# Mutating a helical minibinder against a GCN5-related N-acetyltransferase

The starting design is a 75-residue minibinder that lays its third helix and C-terminal tail against a GCN5-related N-acetyltransferase from Bacteroidota. All structures and outcomes here come from computation, with none measured by experiment.

Target sequence: MKTTRQEEHPKLQNEHVLLVPLQLADADSYFNLYLALDALNIYEEAAILPKETKCDFTGRIASLCTYIWTIRLAGDPDRIIGDCALHHWNKTKHEIEIGGALFPVYWGRGIMSHAFQLVMKFAAMTLEIKTIVGSTQANNVNAQRMAHKLGFNIAYADGKNTILKLNVSKSI

Starting design: GLTVIEQFRERAEQVVEDARESHDYEGAKEALKAIKKEFNRADFPASDEEKEDFRTEIAAYLFEVSFFFGAFANA

Computed backbone of the complex, before any changes:
């Protein structure tokens, strides 16, 4: 009779990565991820707000997501190296956005692709969705290349932003 | 009546509430950027602390409607 949060928000894994639901106990490590990312000016606005504590930040990000996992390498399961989330669930259009980030030292190694495959499969099997949406800056060629390999197609591009969509029924 | 900051706050809150219902996050982002720009240009009496509090609020809203925008980090 396990009908609790573990069933509703499970760990996901394959031979490359382990995805563990974000918890407040992760706040120190999770905050450090976004300190590093904010230092690179990756987002238009800093992710961490002025005077925000580690726990408040972690709670705020979790509240914005339908699901959010921390990413760990399968061989190093205690080290959080990134996150992967499903958010902006449009129940009327049966669409959900996928996103995630890694510490920069882990970029270029296919790690996010392995995480996205797990989360996309989970979304398709669990959420009654037809479309998974991603978005990225138009100049993020590597992200667009990864999305294409995962089966996403460009839905909209305006020179600054690229919106990518994957039709779940076509991918089955 | 509402103060100048309270007027800006009501506008920003309405944009976000509408976005949560319509799922037009790109439209909301552009509207919030416009509010932020107007706020930064406006000349009115308020403390630096009051102005910074609103800037923090609108930054949180911008992150919410943009959340993971560009999230396909350089892989």
């Amino acid at each position: 009779m396990k009908t609790t949060r573990q069933e509703e928000h499970p760990k996901l894994q394959n031979e490359h990565v382990l995805l563990v639901p974000l918890q407040l106990a992760d706040a120190d490590s999770y905050f450090n991820l976004y300190l590093a990312l904010d230092a690179l000016n990756i987002y238009e606005e800093a992710a961490i707000l002025p005077k925000e504590t580690k726990c408040d930040f972690t709670g705020r990000i979790a509240s914005l997501c339908t699901y959010i996992w921390t990413i760990r390498l399968a061989g190093d399961p205690d080290r959080i190296i990134g996150d992967c989330a499903l958010h902006h669930w449009n129940k009327t259009k049966h669409e959900i956005e996928i996103g995630g980030a890694l510490f920069p030292v882990y970029w270029g190694r296919g790690i996010m692709s392995h995480a996205f495959q797990l989360v996309m499969k989970f979304a398709a099997m669990t959420l009654e969705i037809k479309t998974i949406v991603g978005s990225t800056q138009a100049n993020n060629v590597n992200a667009q290349r990864m999305a294409h390999k995962l089966g996403f197609n460009i839905a909209y591009a305006d020179g600054k932003n690229t919106i990518l969509k994957l039709n779940v029924s076509k991918s089955i | 009546g509402l103060t100048v900051i309270e007027q800006f706050r009501e506008r920003a809150e309405q944009v976000v509430e509408d976005a949560r219902e319509s799922h037009d996050y790109e439209g909301a982002k552009e509207a919030l950027k416009a509010i932020k720009k107007e706020f930064n240009r406006a000349d009115f009496p308020a403390s630096d602390e009051e102005k910074e509090d609103f800037r923090t609020e609108i930054a949180a809203y911008l992150f919410e409607v943009s959340f993971f925008f560009g999230a396909f980090a350089n892989a």

Binder F63 and F67 share a patch around target I61 and L64, while binder F68 lies against target A85 and H87. Binder F72 occupies a hydrophobic pocket that includes target I98, F116, M146 and A147. From the second helix, binder lysines form salt bridges with target E44 and E45.

Each variant is compared with the template, the best design so far. Mutations always refer to the binder.

## 1. E64L and F72H

The variant carrying E64L and F72H is a poorer predicted binder. Binder L64 still touches target L64 but lacks the glutamate's hydrogen bond to the backbone-level contact at target H88. H72 gives up the pocket packing for a backbone hydrogen bond with target G100, and the pose shifts. A polar ring may suit the greasy pocket badly, though the pair cannot be separated here.

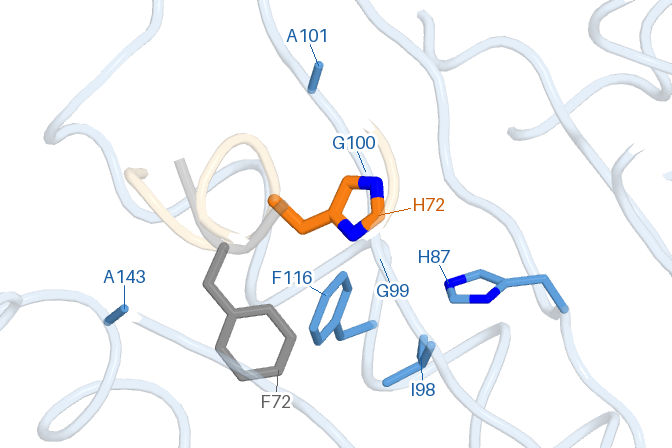
F72H near target I98, G100 and F116, with the old side chain gray, the new one orange and target residues blue. Each close-up shows one of several predicted models, with close polar atoms joined by dashes; the text goes by what most predictions agree on, which may be fewer bonds.

## 2. Y25S

For Y25S, the predicted effect is negative. The tyrosine packs on target H88, whereas serine only grazes target N161. Binder F63 and F72 also lose some packing, suggesting that the ring helps seat the binder beyond its own neighborhood.

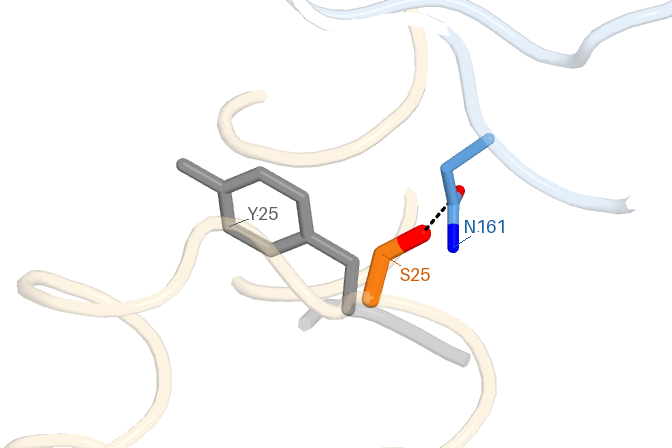
Y25S beside target N161, with the old binder overlaid on the new pose.

## 3. Y25H, A60Y and F67T

Together, Y25H, A60Y and F67T give a much poorer predicted binder. The model finds no reliable placement, so the new contacts are unknown. In the template, these positions rest on target H88, L49 and the I61 patch, respectively. Lost aromatic packing or crowding at position 60 could each contribute.

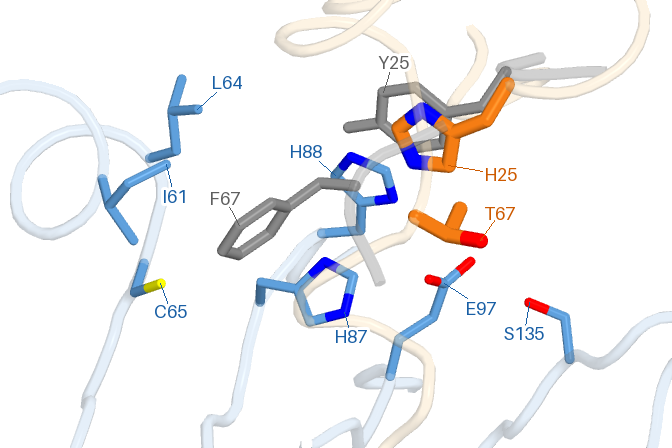
F67T and Y25H superimposed on the earlier pose, near target I61, C65 and H88.

## 4. Y25N, K36N and N74L

Y25N, K36N and N74L leave predicted binding about the same. In a shifted pose, N25 hydrogen-bonds to target S135, and position 36 loses its salt bridge to target E45. L74 keeps the tail's contact with target W107 and adds I42 and N140. Gains may offset losses, and the tyrosine at 25 is evidently replaceable in this combination.

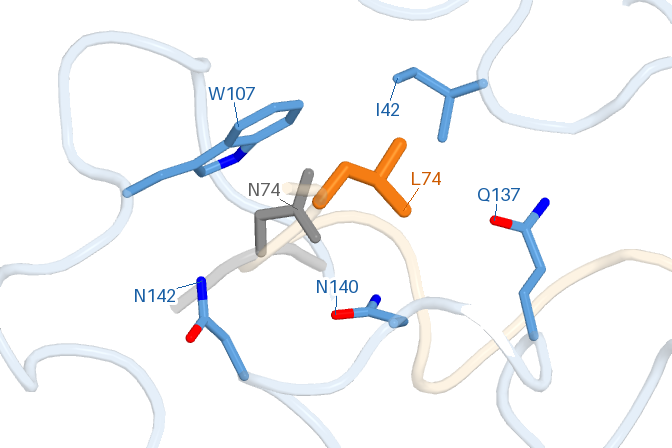
N74L among target I42, W107 and N140.

## 5. H23T and F72T

Pairing H23T with F72T has a negative predicted effect. T23 packs on target N90 just as the histidine does, but T72 merely brushes target G100, A143 and M146. The underfilled pocket is the likelier cause, since threonine is short and partly polar.

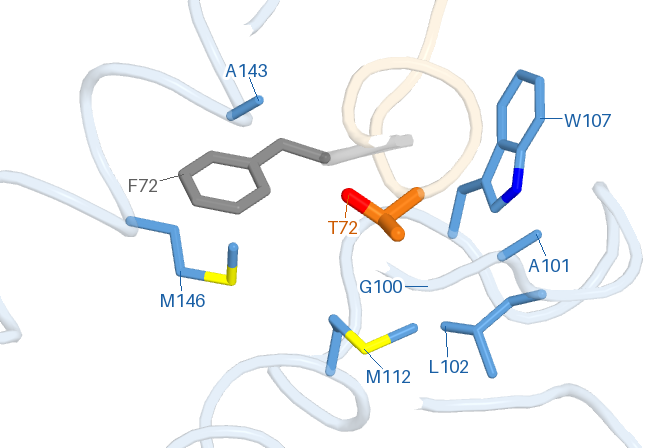
F72T near target G100, A143 and M146.

## 6. E64L

E64L alone makes a poorer predicted binder. Leucine retains the contact with target L64, but the hydrogen bond to target H88 disappears. The pose shifts, also breaking the salt bridge between binder K29 and target E44. The lost hydrogen bond cannot be the whole explanation, because variant 4 gives it up with no net cost.

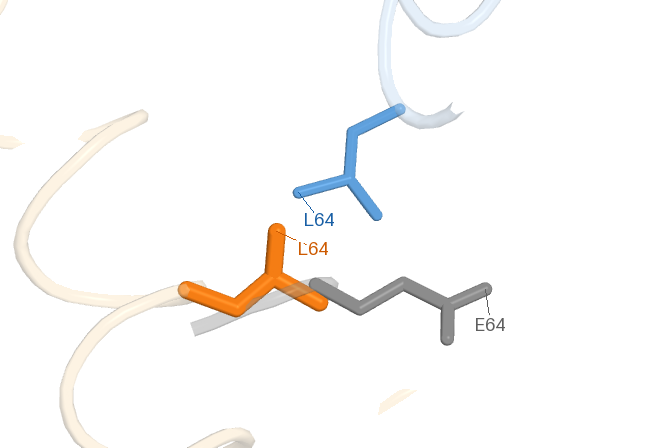
E64L against target L64.

## 7. E64Y and F67H

With E64Y and F67H, the predicted effect is strongly negative. Y64 packs on target L64 and H88 and hydrogen-bonds to H88. H67, however, leaves the patch around target I61 and C65 for S135 as the binder shifts. Losing that hydrophobic anchor plausibly outweighs what the tyrosine adds, although neither mutation is isolated.

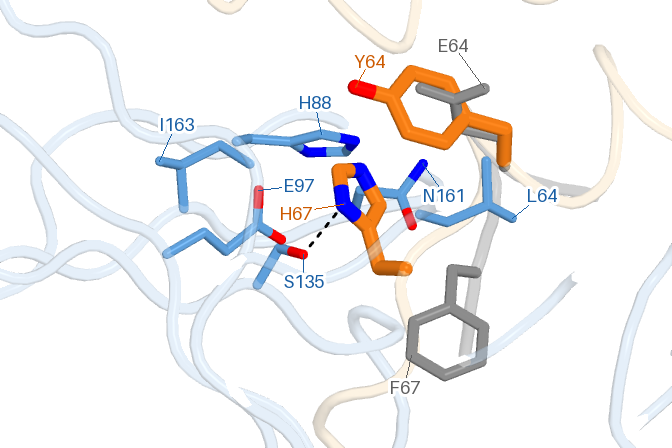
F67H and E64Y near target L64, H88 and S135, with the old binder overlaid on the new pose.

## 8. F72L and A73S

A poorer predicted binder results from F72L and A73S. S73 turns the alanine's glancing contacts into packing on target W107 and a hydrogen bond to N140. L72 loses the phenylalanine's deep contacts and only skims target G100, N140 and A143. In this pose, leucine appears not to reach far enough into the pocket.

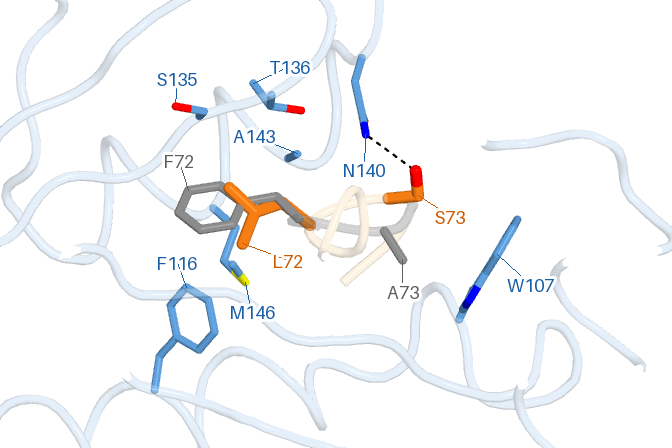
F72L and A73S near target W107, F116, N140 and A143.

## 9. A71G

A71G is a better predicted binder and becomes the template. The alanine packs on target G99 and G100, while the glycine sits loosely by target S135, T136 and N140. The pose shifts, bringing binder R20 onto target H88 and binder H23 into a hydrogen bond with target E97. Removing the methyl group, or freeing the backbone, may let the binder settle more favorably against the target's strands.

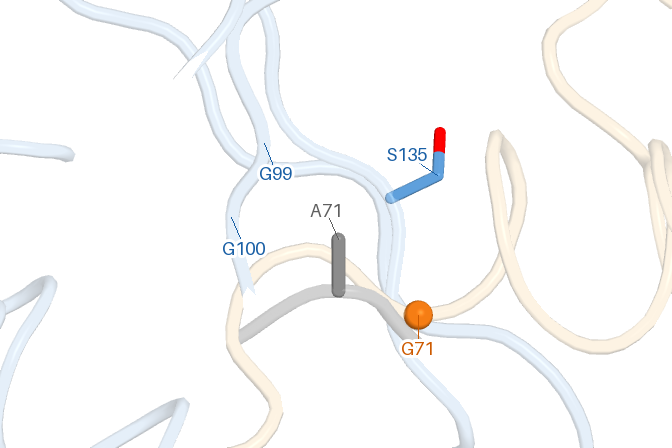
A71G near target G99, G100 and S135.

## 10. H23R and S66A

The predicted effect of H23R with S66A is positive, and both are carried forward. R23 keeps the histidine's packing on target E97, V133 and I163 and forms salt bridges with E95 and E97. A long cationic side chain suits this acidic pair, despite target K165 nearby.

A66 packs on target Y43 and E45, where serine hardly reaches Y43. Binder D24 and E26 also gain hydrogen bonds to target N161. Either mutation, or both, could drive the improvement.

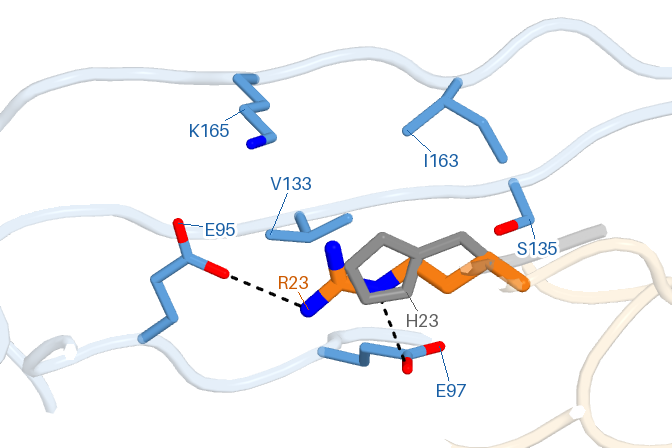
H23R beside target E95, E97, I163 and K165.

## 11. R20Y and F69R

Introducing R20Y and F69R makes little difference to predicted binding. Y20 rests on target H88 as the arginine does. R69 preserves the phenylalanine's packing on target Q137 and N161 and adds hydrogen bonds to S135, T136 and N161. Binder D24 and E26 lose their bonds to N161, so the exchange may simply balance out.

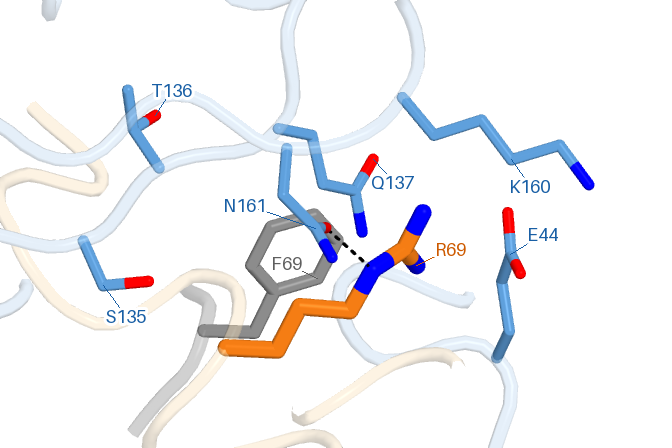
F69R near target S135, T136, Q137 and N161.

## 12. E26S and L62P

E26S plus L62P yields a far poorer predicted binder. S26 loses the glutamate's packing on target K160 and the backbone hydrogen bond to N161. P62 still touches target E45, as leucine does. Proline lacks the amide hydrogen that a mid-helix position needs, so strain in the main binding helix is a plausible, unproven cause.

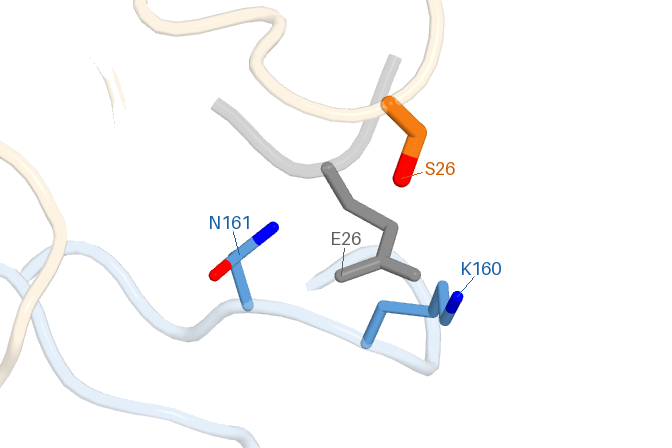
E26S next to target K160 and N161.

## 13. Y25W and A60G

The combination of Y25W and A60G has a negative predicted effect. In this template, Y25 hydrogen-bonds to target H88 and E97 and packs on S135. Tryptophan, with no hydroxyl, only packs on H88. G60 loosens the alanine's contact with target L49 and may also destabilize the helix.

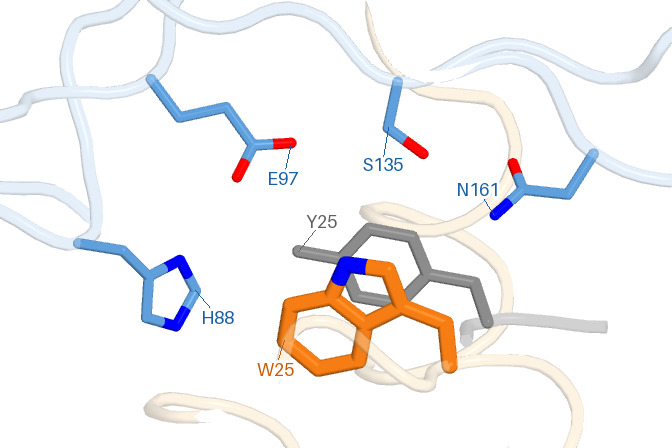
Y25W near target H88, E97 and S135.

## 14. A59P and F63Y

A59P and F63Y produce a much poorer predicted binder. Position 59 has only marginal contact with the target as either alanine or proline. F63 nests among target Y34, Y43, A46, A47 and I61, but Y63 retains only A47. The added hydroxyl may fit poorly, or the proline may distort the helix and pull the ring away.

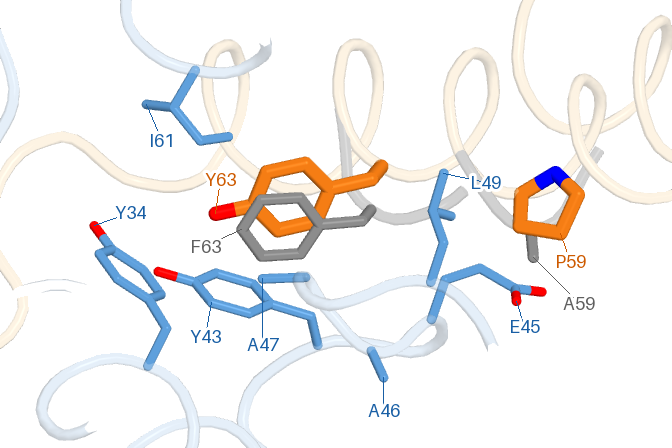
F63Y and A59P near target Y43, A47, L49 and I61.

## 15. F67S, F69Y and F72Q

The triple mutation F67S, F69Y and F72Q has a strongly negative predicted effect. S67 gives up packing on target Y43, I61 and C65. In a shifted pose, Y69 moves from target T136, Q137 and N161 to G99, and Q72 abandons the pocket. Making two hydrophobic anchors polar at once probably accounts for much of the loss.

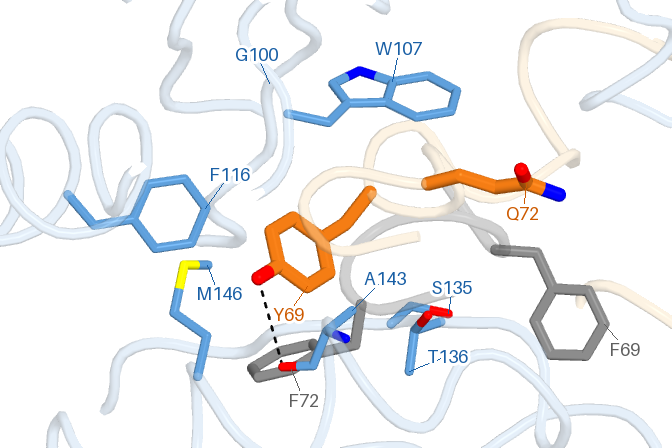
F72Q and F69Y near target G100, F116 and T136, with the old binder overlaid on the new pose.

## 16. F72L

On its own, F72L leaves predicted binding essentially unchanged. Leucine loses contact with target I98, M146 and A147, among others, but still packs on F116 and G134 and adds S135. Unlike in variant 8, it stays in the pocket, perhaps because this template sits differently. An aliphatic side chain can serve here, though F72 is retained.

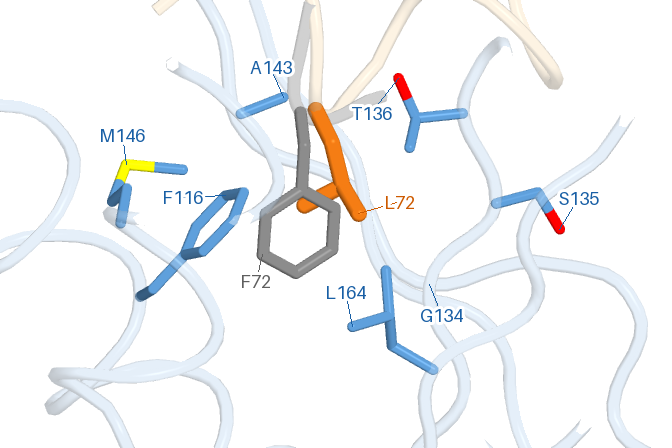
F72L among target F116, G134 and S135.

## 17. E26G, F68A and A73S

With E26G, F68A and A73S, the variant is a better predicted binder, and all three are kept. G26 loses packing on target K160 but preserves the backbone hydrogen bond to N161. S73 hydrogen-bonds to target T136, which alanine only brushes.

A68 gives up the phenylalanine's packing on target L64, H87 and H88. Meanwhile, binder F67 reaches target H87 and binder E64 hydrogen-bonds to target H88. Removing the ring may make room for these neighbors, but no single mutation can take the credit.

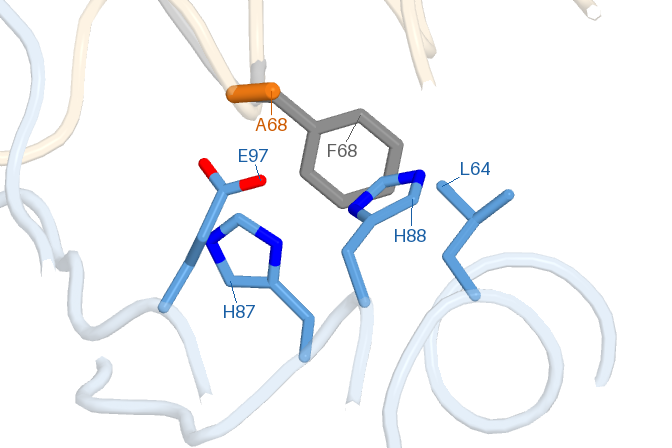
F68A near target L64, H87 and H88.

## The final design

Variant 17 is the best design overall, carrying H23R, E26G, S66A, F68A, A71G and A73S. It is a far better predicted binder than the starting design, with a confidently modelled interface.

Final sequence: GLTVIEQFRERAEQVVEDARESRDYGGAKEALKAIKKEFNRADFPASDEEKEDFRTEIAAYLFEVAFAFGGFSNA

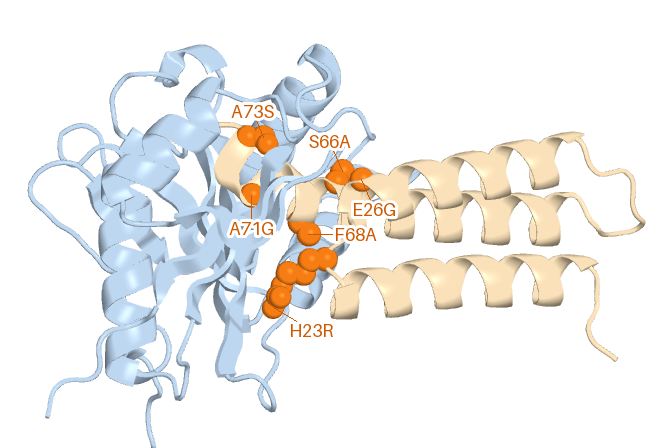
The final complex, with the target pale blue, the binder pale orange and side chains that differ from the start as orange spheres.

## What this target wants

The predictions favor hydrophobic anchors along the binder's third helix and its end: F63 against target Y43, A47 and I61, F67 against target C65 and H87, and F72 in the pocket around target F116. Leucine can substitute at 72 in a suitable pose.

Around these anchors, they favor small residues. Glycine at 71 has the clearest support, and in the final design its backbone pairs with target G100 and S135. Alanine at 66 and 68, serine at 73 and glycine at 26 succeed as parts of combinations.

On the polar side, the favored design places R23 against target E95 and E97, Y25 against target E97 and S135, and E64 against target H88. Binder positions 20 and 69 accept the tested exchange of aromatic and basic side chains.

The predictions disfavor leucine at 64 and serine at 25. Judging from combined mutations, they also argue against polar replacements at 63, 67 or 72 and against proline within the third helix.